The target was a thioredoxin domain-containing protein from Streptococcus.

Target sequence: MNFQDYIQDFTSVNVEQAQSLLTANEGAVLFIGRATCPYCNRFAPKLHKVAQDKQVTIHFLDSSQVSPELQALRDHYQVPTVPGLLVAKSTGVQVRCDSSMTEDEIAAFIQD

Starting minibinder sequence: GLSPADRRLMRQLNRDFREMERQAEFIRRHSPEMYEANKRLMRQREEAKKLSPRAYLLLAAHIRRQFLEEMTHFRQDLRRREEERRRR

Co-folded model of the target and the binder:
């Protein structure tokens, strides 16, 4: 399977929708990435497996195109690189930019 | 026309792209997939030169950001591999 195959099981969002998810503090999971990034290609299968096993909806925000709005969102939440994984926990948005996370680490990061 | 700030950014971008080219052989030796990803970025930059100066500036800055993101992870991966060798 390739990157697009994994992403098709995620819920694609635009920047406005992502901002709404992140401010709601209801546990929404957001993945920021792009198909051309080798480290996103390493990360997406692991995230996909966790999402299927835990039946968690992953929202995907594509970073491939120029977007000042996306850059502003990334600056605000301190997302310096992709892949970026964000979880809108009740205590605030948590961010990990680490393509080397194991499936177990991803699962632990996503839970409340 | 470009503003003085935009002209300064343009000069910085051109220097950074030259540095990216100089790193290409080192990247290839350690990560063929990273090398191919960088070649795609450089081709995108060449195509962007056909655009207006303002559009080029925005797209080139975006391409540079993508390269820096990828290099961050590439260097982290190299460090992890070095640490594992030392533990053996």
């Amino acid at each position: 399977m390739n990157f697009q195959d994994y992403i098709q099981d995620f819920t694609s969002v635009n920047v406005e929708q992502a901002q709404s998810l992140l401010t709601a503090n209801e546990g929404a999971v957001l993945f920021i990435g792009r198909a051309t990034c080798p480290y996103c290609n390493r990360f997406a299968p692991k995230l996909h497996k966790v999402a299927q096993d835990k039946q968690v909806t992953i929202h995907f925000l594509d970073s491939s195109q120029v977007s000042p709005e996306l850059q502003a969102l990334r600056d605000h939440y301190q997302v310096p690189t992709v892949p970026g994984l964000l979880v809108a926990k009740s205590t605030g948005v948590q961010v990990r930019c680490d393509s080397s996370m194991t499936e177990d680490e991803i699962a632990a990061f996503i839970q409340d | 026309g470009l503003s003085p700030a935009d002209r300064r950014l343009m000069r910085q971008l051109n220097r950074d792209f030259r540095e990216m080219e100089r790193q290409a052989e080192f990247i290839r030796r350690h990560s063929p997939e990273m090398y191919e990803a960088n070649k795609r970025l450089m081709r995108q930059r060449e195509e962007a030169k056909k655009l207006s100066p303002r559009a080029y500036l925005l797209l080139a800055a975006h391409i540079r950001r993508q390269f820096l993101e990828e290099m961050t992870h590439f260097r982290q991966d190299l460090r992890r591999r070095e640490e594992e060798r030392r533990r053996r």

Every structure and binding effect described here was predicted by computation, not measured.

## Design 1

Two binder mutations came together: glutamate 69 to serine and aspartate 77 to isoleucine, both in helix 3. Glu69 had formed salt bridges with target Arg34 and Arg74 and rested against Thr81, while Asp77 had paired with target Arg42.

The result was a large predicted loss, and the starting design remained the parent sequence. The model could not place the variant reliably. Removing acidic partners for the target's arginines probably contributed, though the two effects could not be separated.

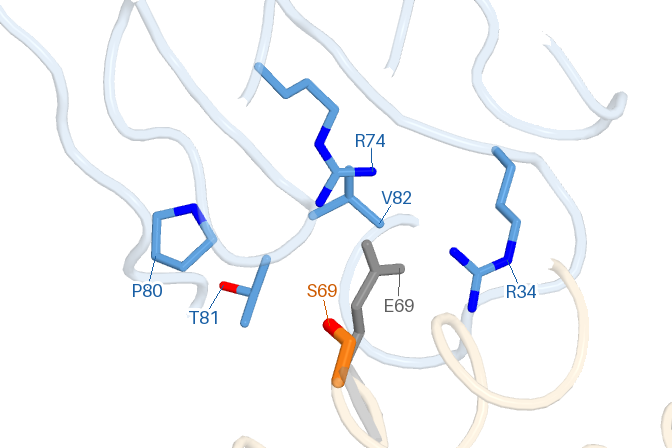
Glutamate 69 to serine, overlaid on the parent's pose, with the old side chain gray, the new one orange, and target Arg34, Arg74, Pro80, Thr81 and Val82 blue. Only one of the repeated predictions is pictured each time, with dashes for its possible hydrogen bonds; the text follows the consensus of the predictions, so the two can differ.

## Design 2

The mutation was proline 32 to arginine, in binder helix 2, where the proline had made no stable contact with the target.

By the model, this design was more likely to bind, and it became the parent sequence. Arg32 made no stable contact either, so the interface did not explain the gain. Proline lacks a backbone amide hydrogen, and replacing it may have steadied the helix beside binder Glu33, which paired with target Arg42.

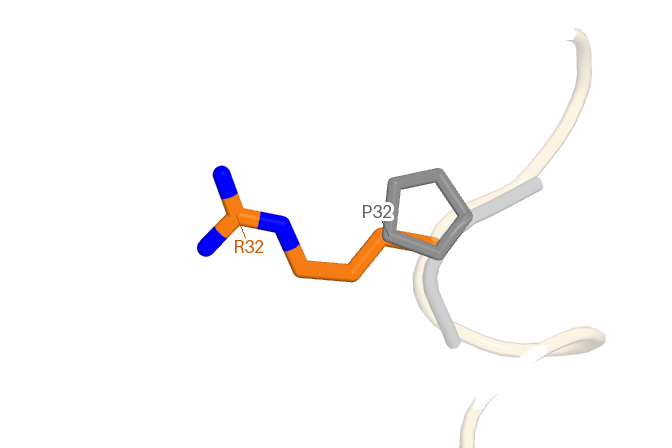
Proline 32 to arginine, with no target residue near enough to draw.

## Design 3

Binder helix 2 received glutamate 33 to glutamine and methionine 34 to arginine. Glu33 had formed a salt bridge with target Arg42, and Met34 had grazed target Pro38 and Tyr39.

A large predicted loss followed, and neither mutation was kept. No dependable bound arrangement emerged. Removing a negative charge and adding a positive one near target Arg42 was a plausible cause, but either mutation could have dominated.

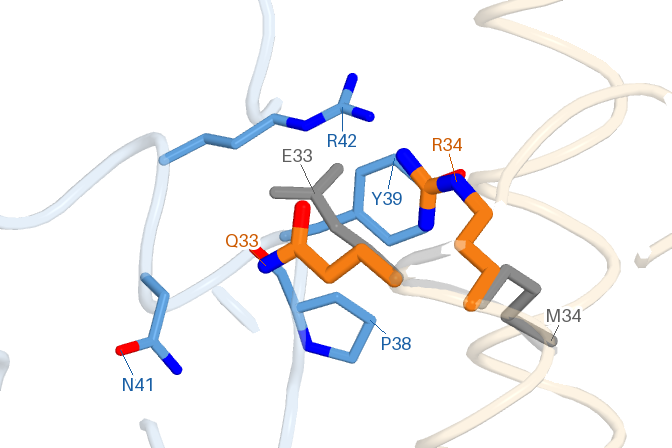
Glutamate 33 to glutamine and methionine 34 to arginine, overlaid on the parent's pose beside target Pro38, Tyr39, Asn41 and Arg42.

## Design 4

Leucine 59 to glutamine altered a residue in binder helix 3 that had lightly brushed target Val66.

The model rated this design less likely to bind, and the parent sequence stood. Gln59 brushed the same valine, so the contacts offered little explanation. A polar amide may have suited that nonpolar neighbor, or the binder's own packing, less well than leucine.

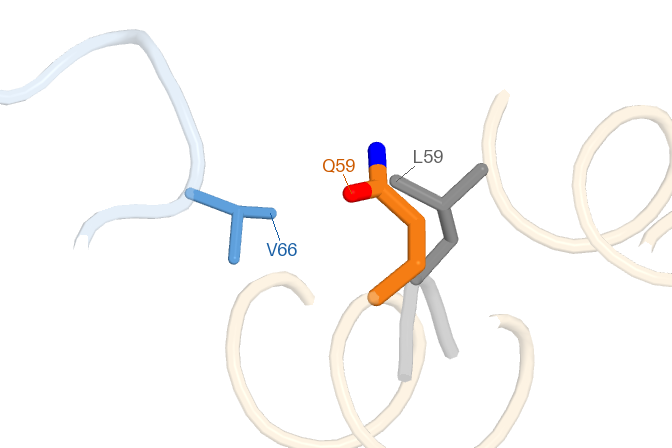
Leucine 59 to glutamine beside target Val66.

## Design 5

Arginine 54 to alanine shortened a side chain in binder helix 3 that had no lasting contact with the target.

Predicted binding was essentially unchanged, and the mutation was not carried forward. Ala54 did not engage the target either, suggesting that the interface needed neither the length nor the charge of this arginine.

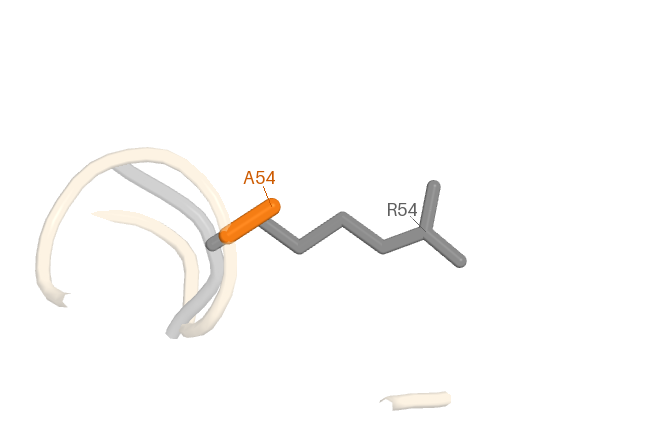
Arginine 54 to alanine, with no target residue within drawing range.

## Design 6

This design combined arginine 40 to leucine in binder helix 2 with glutamate 84 to alanine in helix 3. Arg40 had only skimmed target Thr36, and Glu84 had no regular partner on the target.

Together they gave a predicted gain, and both entered the parent sequence. Leu40 settled against target Thr36, Ala84 stayed out of the interface, and binder His73 lost its packing against target Asp98. Leucine may have offered a better nonpolar surface for the threonine's methyl group, although neither mutation was tested alone.

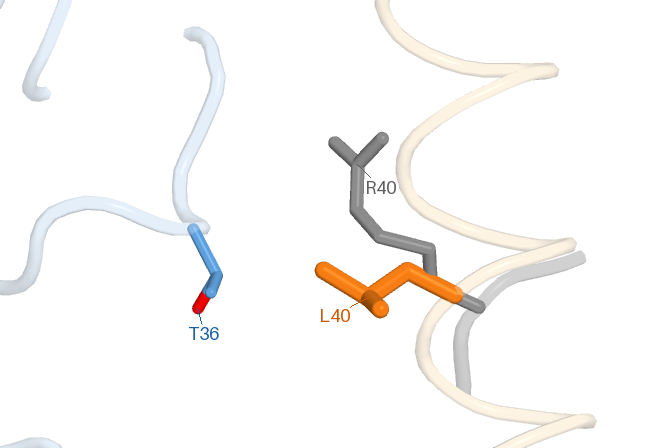
Arginine 40 to leucine beside target Thr36.

## Design 7

In binder helix 1, glutamate 21 to alanine replaced a residue without any persistent target contact.

The design was about as likely to bind as its parent, by the model, and was set aside. Ala21 remained outside the interface, while binder His73 regained its packing against target Asp98. That contact apparently counted for little by itself.

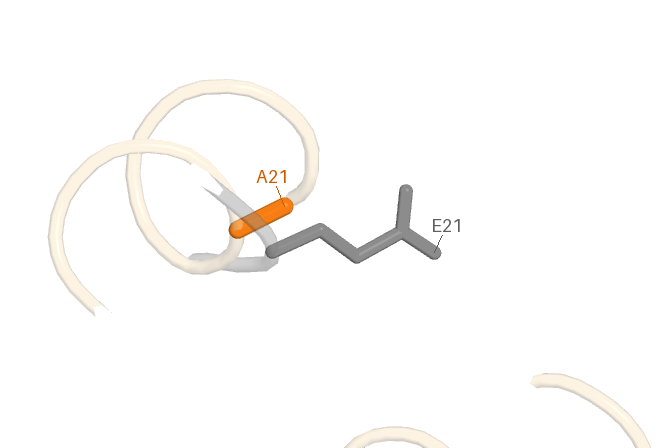
Glutamate 21 to alanine, with no target residue close enough to show.

## Design 8

Leucine 40 to proline changed the residue in binder helix 2 that had rested against target Thr36.

The model found this variant far less likely to bind, so Leu40 stayed. The complex could not be modelled with confidence. Arginine had been tolerated here with minimal target contact, so lost packing alone seemed insufficient. More probably, proline distorted the helix that also presented binder Glu33 and Ala37.

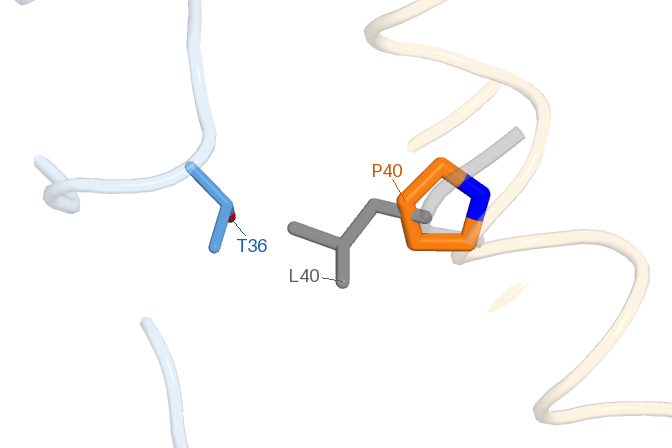
Leucine 40 to proline near target Thr36.

## Design 9

The mutation was alanine 37 to glutamate in binder helix 2. The alanine had sat against target Pro38.

This brought a predicted loss, and the parent sequence kept Ala37. Glu37 formed a salt bridge with target Arg34, hydrogen-bonded to Thr36 and the Cys37 backbone, and pressed against Thr36, Cys37 and Pro38. The binder also shifted: its Met34 met target Pro38, its Leu40 moved from target Thr36 to Arg34, and its Gln44 hydrogen-bonded to the backbone of target Ser63.

In that position, binder Glu33 lost its salt bridge to target Arg42, and binder His62 lost its hydrogen bond to the target Ser64 backbone. The larger side chain seemed to gain contacts by displacing a more favorable arrangement.

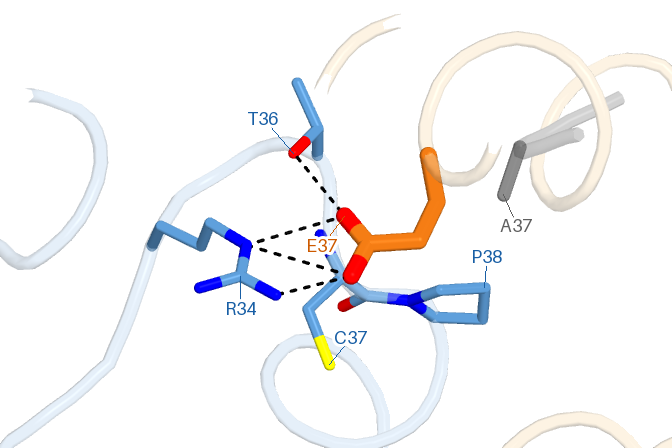
Alanine 37 to glutamate among target Arg34, Thr36, Cys37 and Pro38.

## Design 10

Aspartate 6 to glutamate in binder helix 1 accompanied threonine 72 to isoleucine in helix 3. Asp6 had no stable target contact, whereas Thr72 had leaned on target Thr81.

By the model, the pair made binding less likely, and both were dropped. Glu6 found no partner and Ile72 still met target Thr81. However, binder Gln66 lost its hydrogen bonds to target Arg34 and Ser64, and binder His73 lost its bond to target Ser99. The bulkier isoleucine may have nudged helix 3, though its role was not isolated.

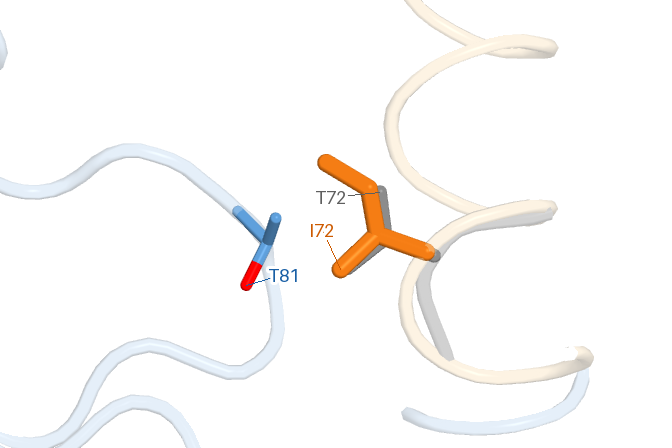
Threonine 72 to isoleucine beside target Thr81.

## Design 11

Glutamine 76 to alanine trimmed a residue in binder helix 3 that had not consistently touched the target.

A predicted gain made this the new parent sequence. Ala76 had no steady target partner, but binder His73 again lay against target Asp98. The same contact had returned without benefit in design 7, making it an unconvincing explanation. Alanine's strong helical preference may instead have stabilized the turn between binder His73 and Asp77.

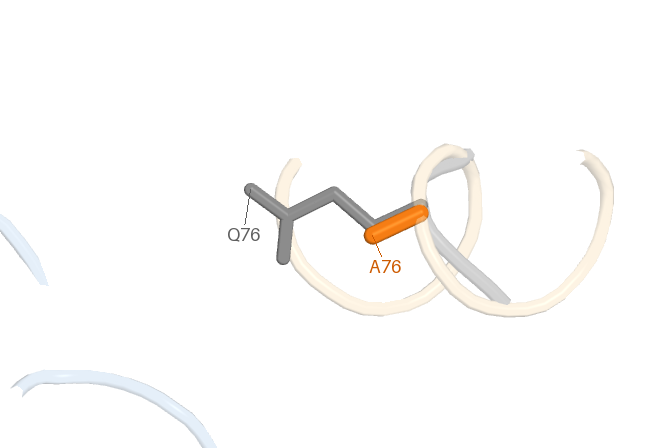
Glutamine 76 to alanine, with no target residue near enough to appear.

## Design 12

Alanine 24 to glycine removed a methyl group from binder helix 1, at a site with no sustained target contact.

The prediction hardly moved, and Ala24 was retained. Gly24 stayed off the target, while binder Arg80 gained a hydrogen bond to target Ser100. Glycine usually destabilizes helices, but no net cost was apparent here.

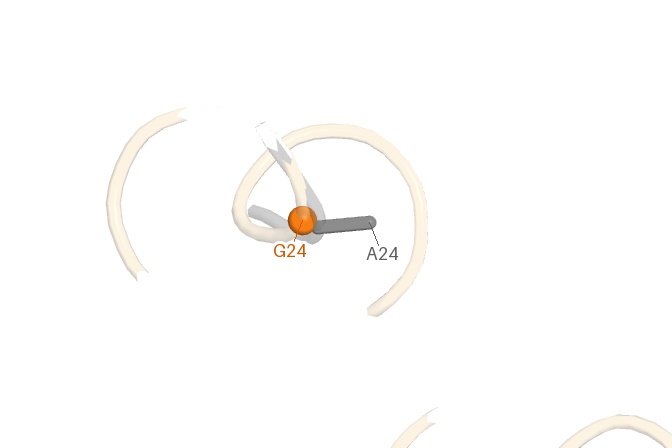
Alanine 24 to glycine, with no target residue in drawing range.

## Design 13

Leucine 9 to glutamate put a charge into binder helix 1. The leucine had made no lasting contact with the target.

There was no appreciable predicted gain or loss, and the parent sequence stayed as it was. Glu9 did not engage the target, although binder Arg65 recovered a hydrogen bond to target Gln71 seen in the starting design. As in design 12, an added hydrogen bond did not bring a better prediction.

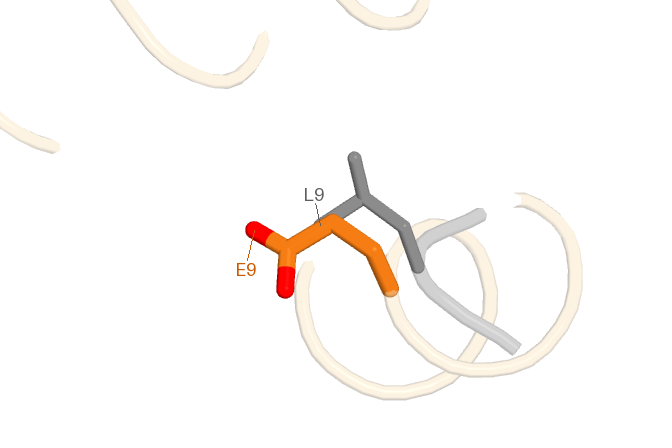
Leucine 9 to glutamate, with no target residue close enough to draw.

## Design 14

Binder helix 3 received glutamate 69 to methionine and arginine 80 to leucine. Glu69 had bridged target Arg34 and Arg74 and touched Thr81, while Arg80 had lain against target Ser100.

The predicted loss was large, and both mutations were discarded. The model gave no trustworthy placement for the binder. Methionine, like serine in design 1, could not form salt bridges. Both results suggested a need for negative charge at position 69, although each involved a second mutation.

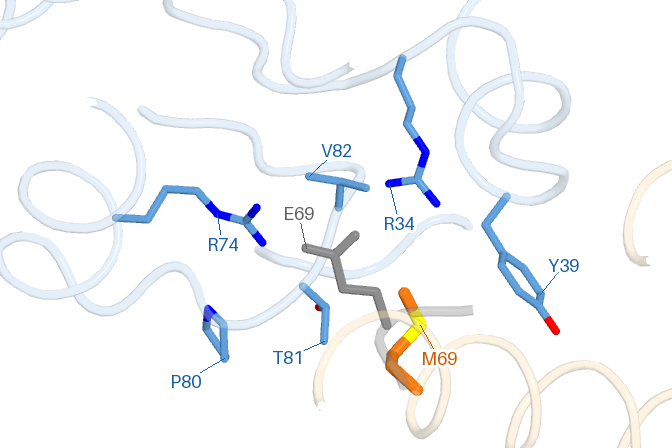
Glutamate 69 to methionine with target Arg34, Tyr39, Arg74, Pro80, Thr81 and Val82.

## Design 15

Leucine 58 to methionine exchanged nonpolar side chains in binder helix 3, where the leucine had made glancing contact with target Val66.

Modelled binding held level, and Leu58 was kept. Met58 touched the valine just as lightly, consistent with a peripheral site that accepted either of these similarly sized residues.

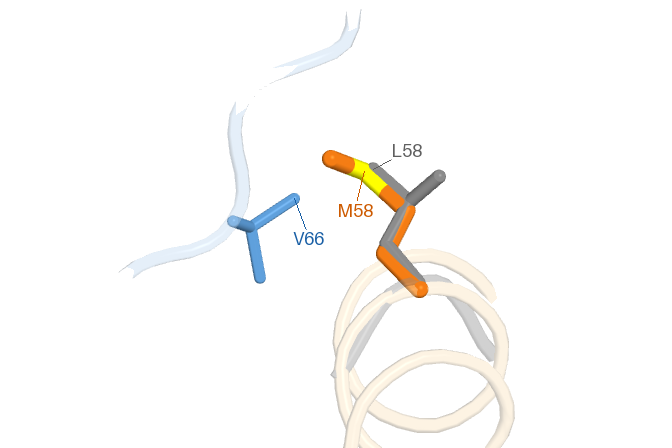
Leucine 58 to methionine beside target Val66.

## Design 16

Glutamate 33 to arginine reversed a charge in binder helix 2. Glu33 had rested against target Pro38 and formed a salt bridge with target Arg42.

This design was much less likely to bind, by the model, and was not adopted. No reliable complex emerged. Arginine probably replaced attraction to target Arg42 with repulsion. This single mutation showed that position 33 was sensitive, and agreed with design 3, which had also removed its negative charge.

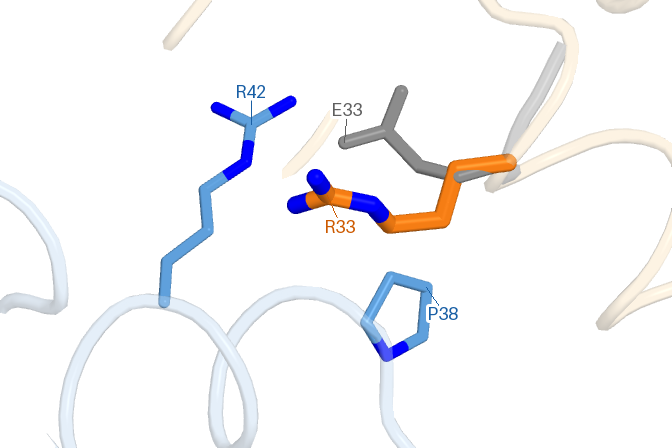
Glutamate 33 to arginine, overlaid on the parent's pose beside target Pro38 and Arg42.

## What the predictions favored

Design 11 was the best overall, with a large predicted gain over the start and a confidently modelled interface. It carried proline 32 to arginine, arginine 40 to leucine, glutamine 76 to alanine and glutamate 84 to alanine.

Final sequence: GLSPADRRLMRQLNRDFREMERQAEFIRRHSREMYEANKLLMRQREEAKKLSPRAYLLLAAHIRRQFLEEMTHFRADLRRREEARRRR

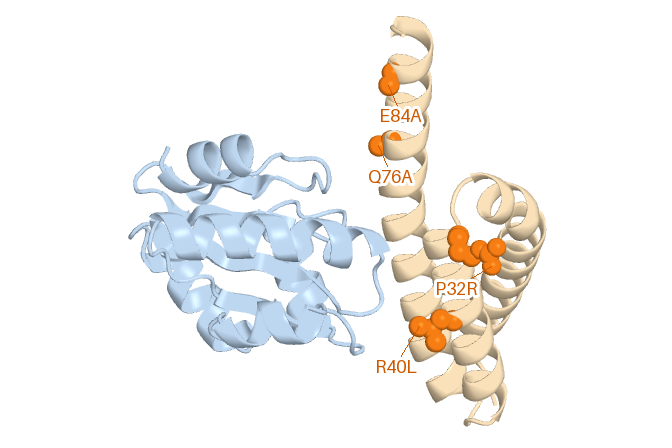
The whole final complex, with the target pale blue, the binder pale orange and side chains that differ from the start as orange spheres.

The predictions favored acidic binder residues facing the target's arginines: Glu33 and Asp77 at Arg42, Glu69 at Arg34 and Arg74, and Glu70 at Arg34. In binder helix 2, they preferred a small Ala37 against target Pro38 and, with less direct evidence, a nonpolar Leu40 against target Thr36.

Binder helix 3 also supplied rings and hydrogen-bonding groups. His73 fitted among target Tyr39, Val82, Pro83, Asp98 and Ser99, bonding to Thr81, Ser99 and the Val82 backbone. Binder His62 and Gln66 bonded to the target Ser64 backbone, and binder Phe74 lay against target Tyr39. These four were never mutated, so their importance was inferred from contacts alone. At the edge, leucine was preferred to glutamine at binder position 59, and isoleucine for binder Thr72 remained suspect.

The predictions disfavored removing or reversing the interface's negative charges, crowding binder position 37, and placing proline in helix 2. They favored keeping the existing interface while changing nearby positions, such as binder 32 and 76, to residues that readily form helices.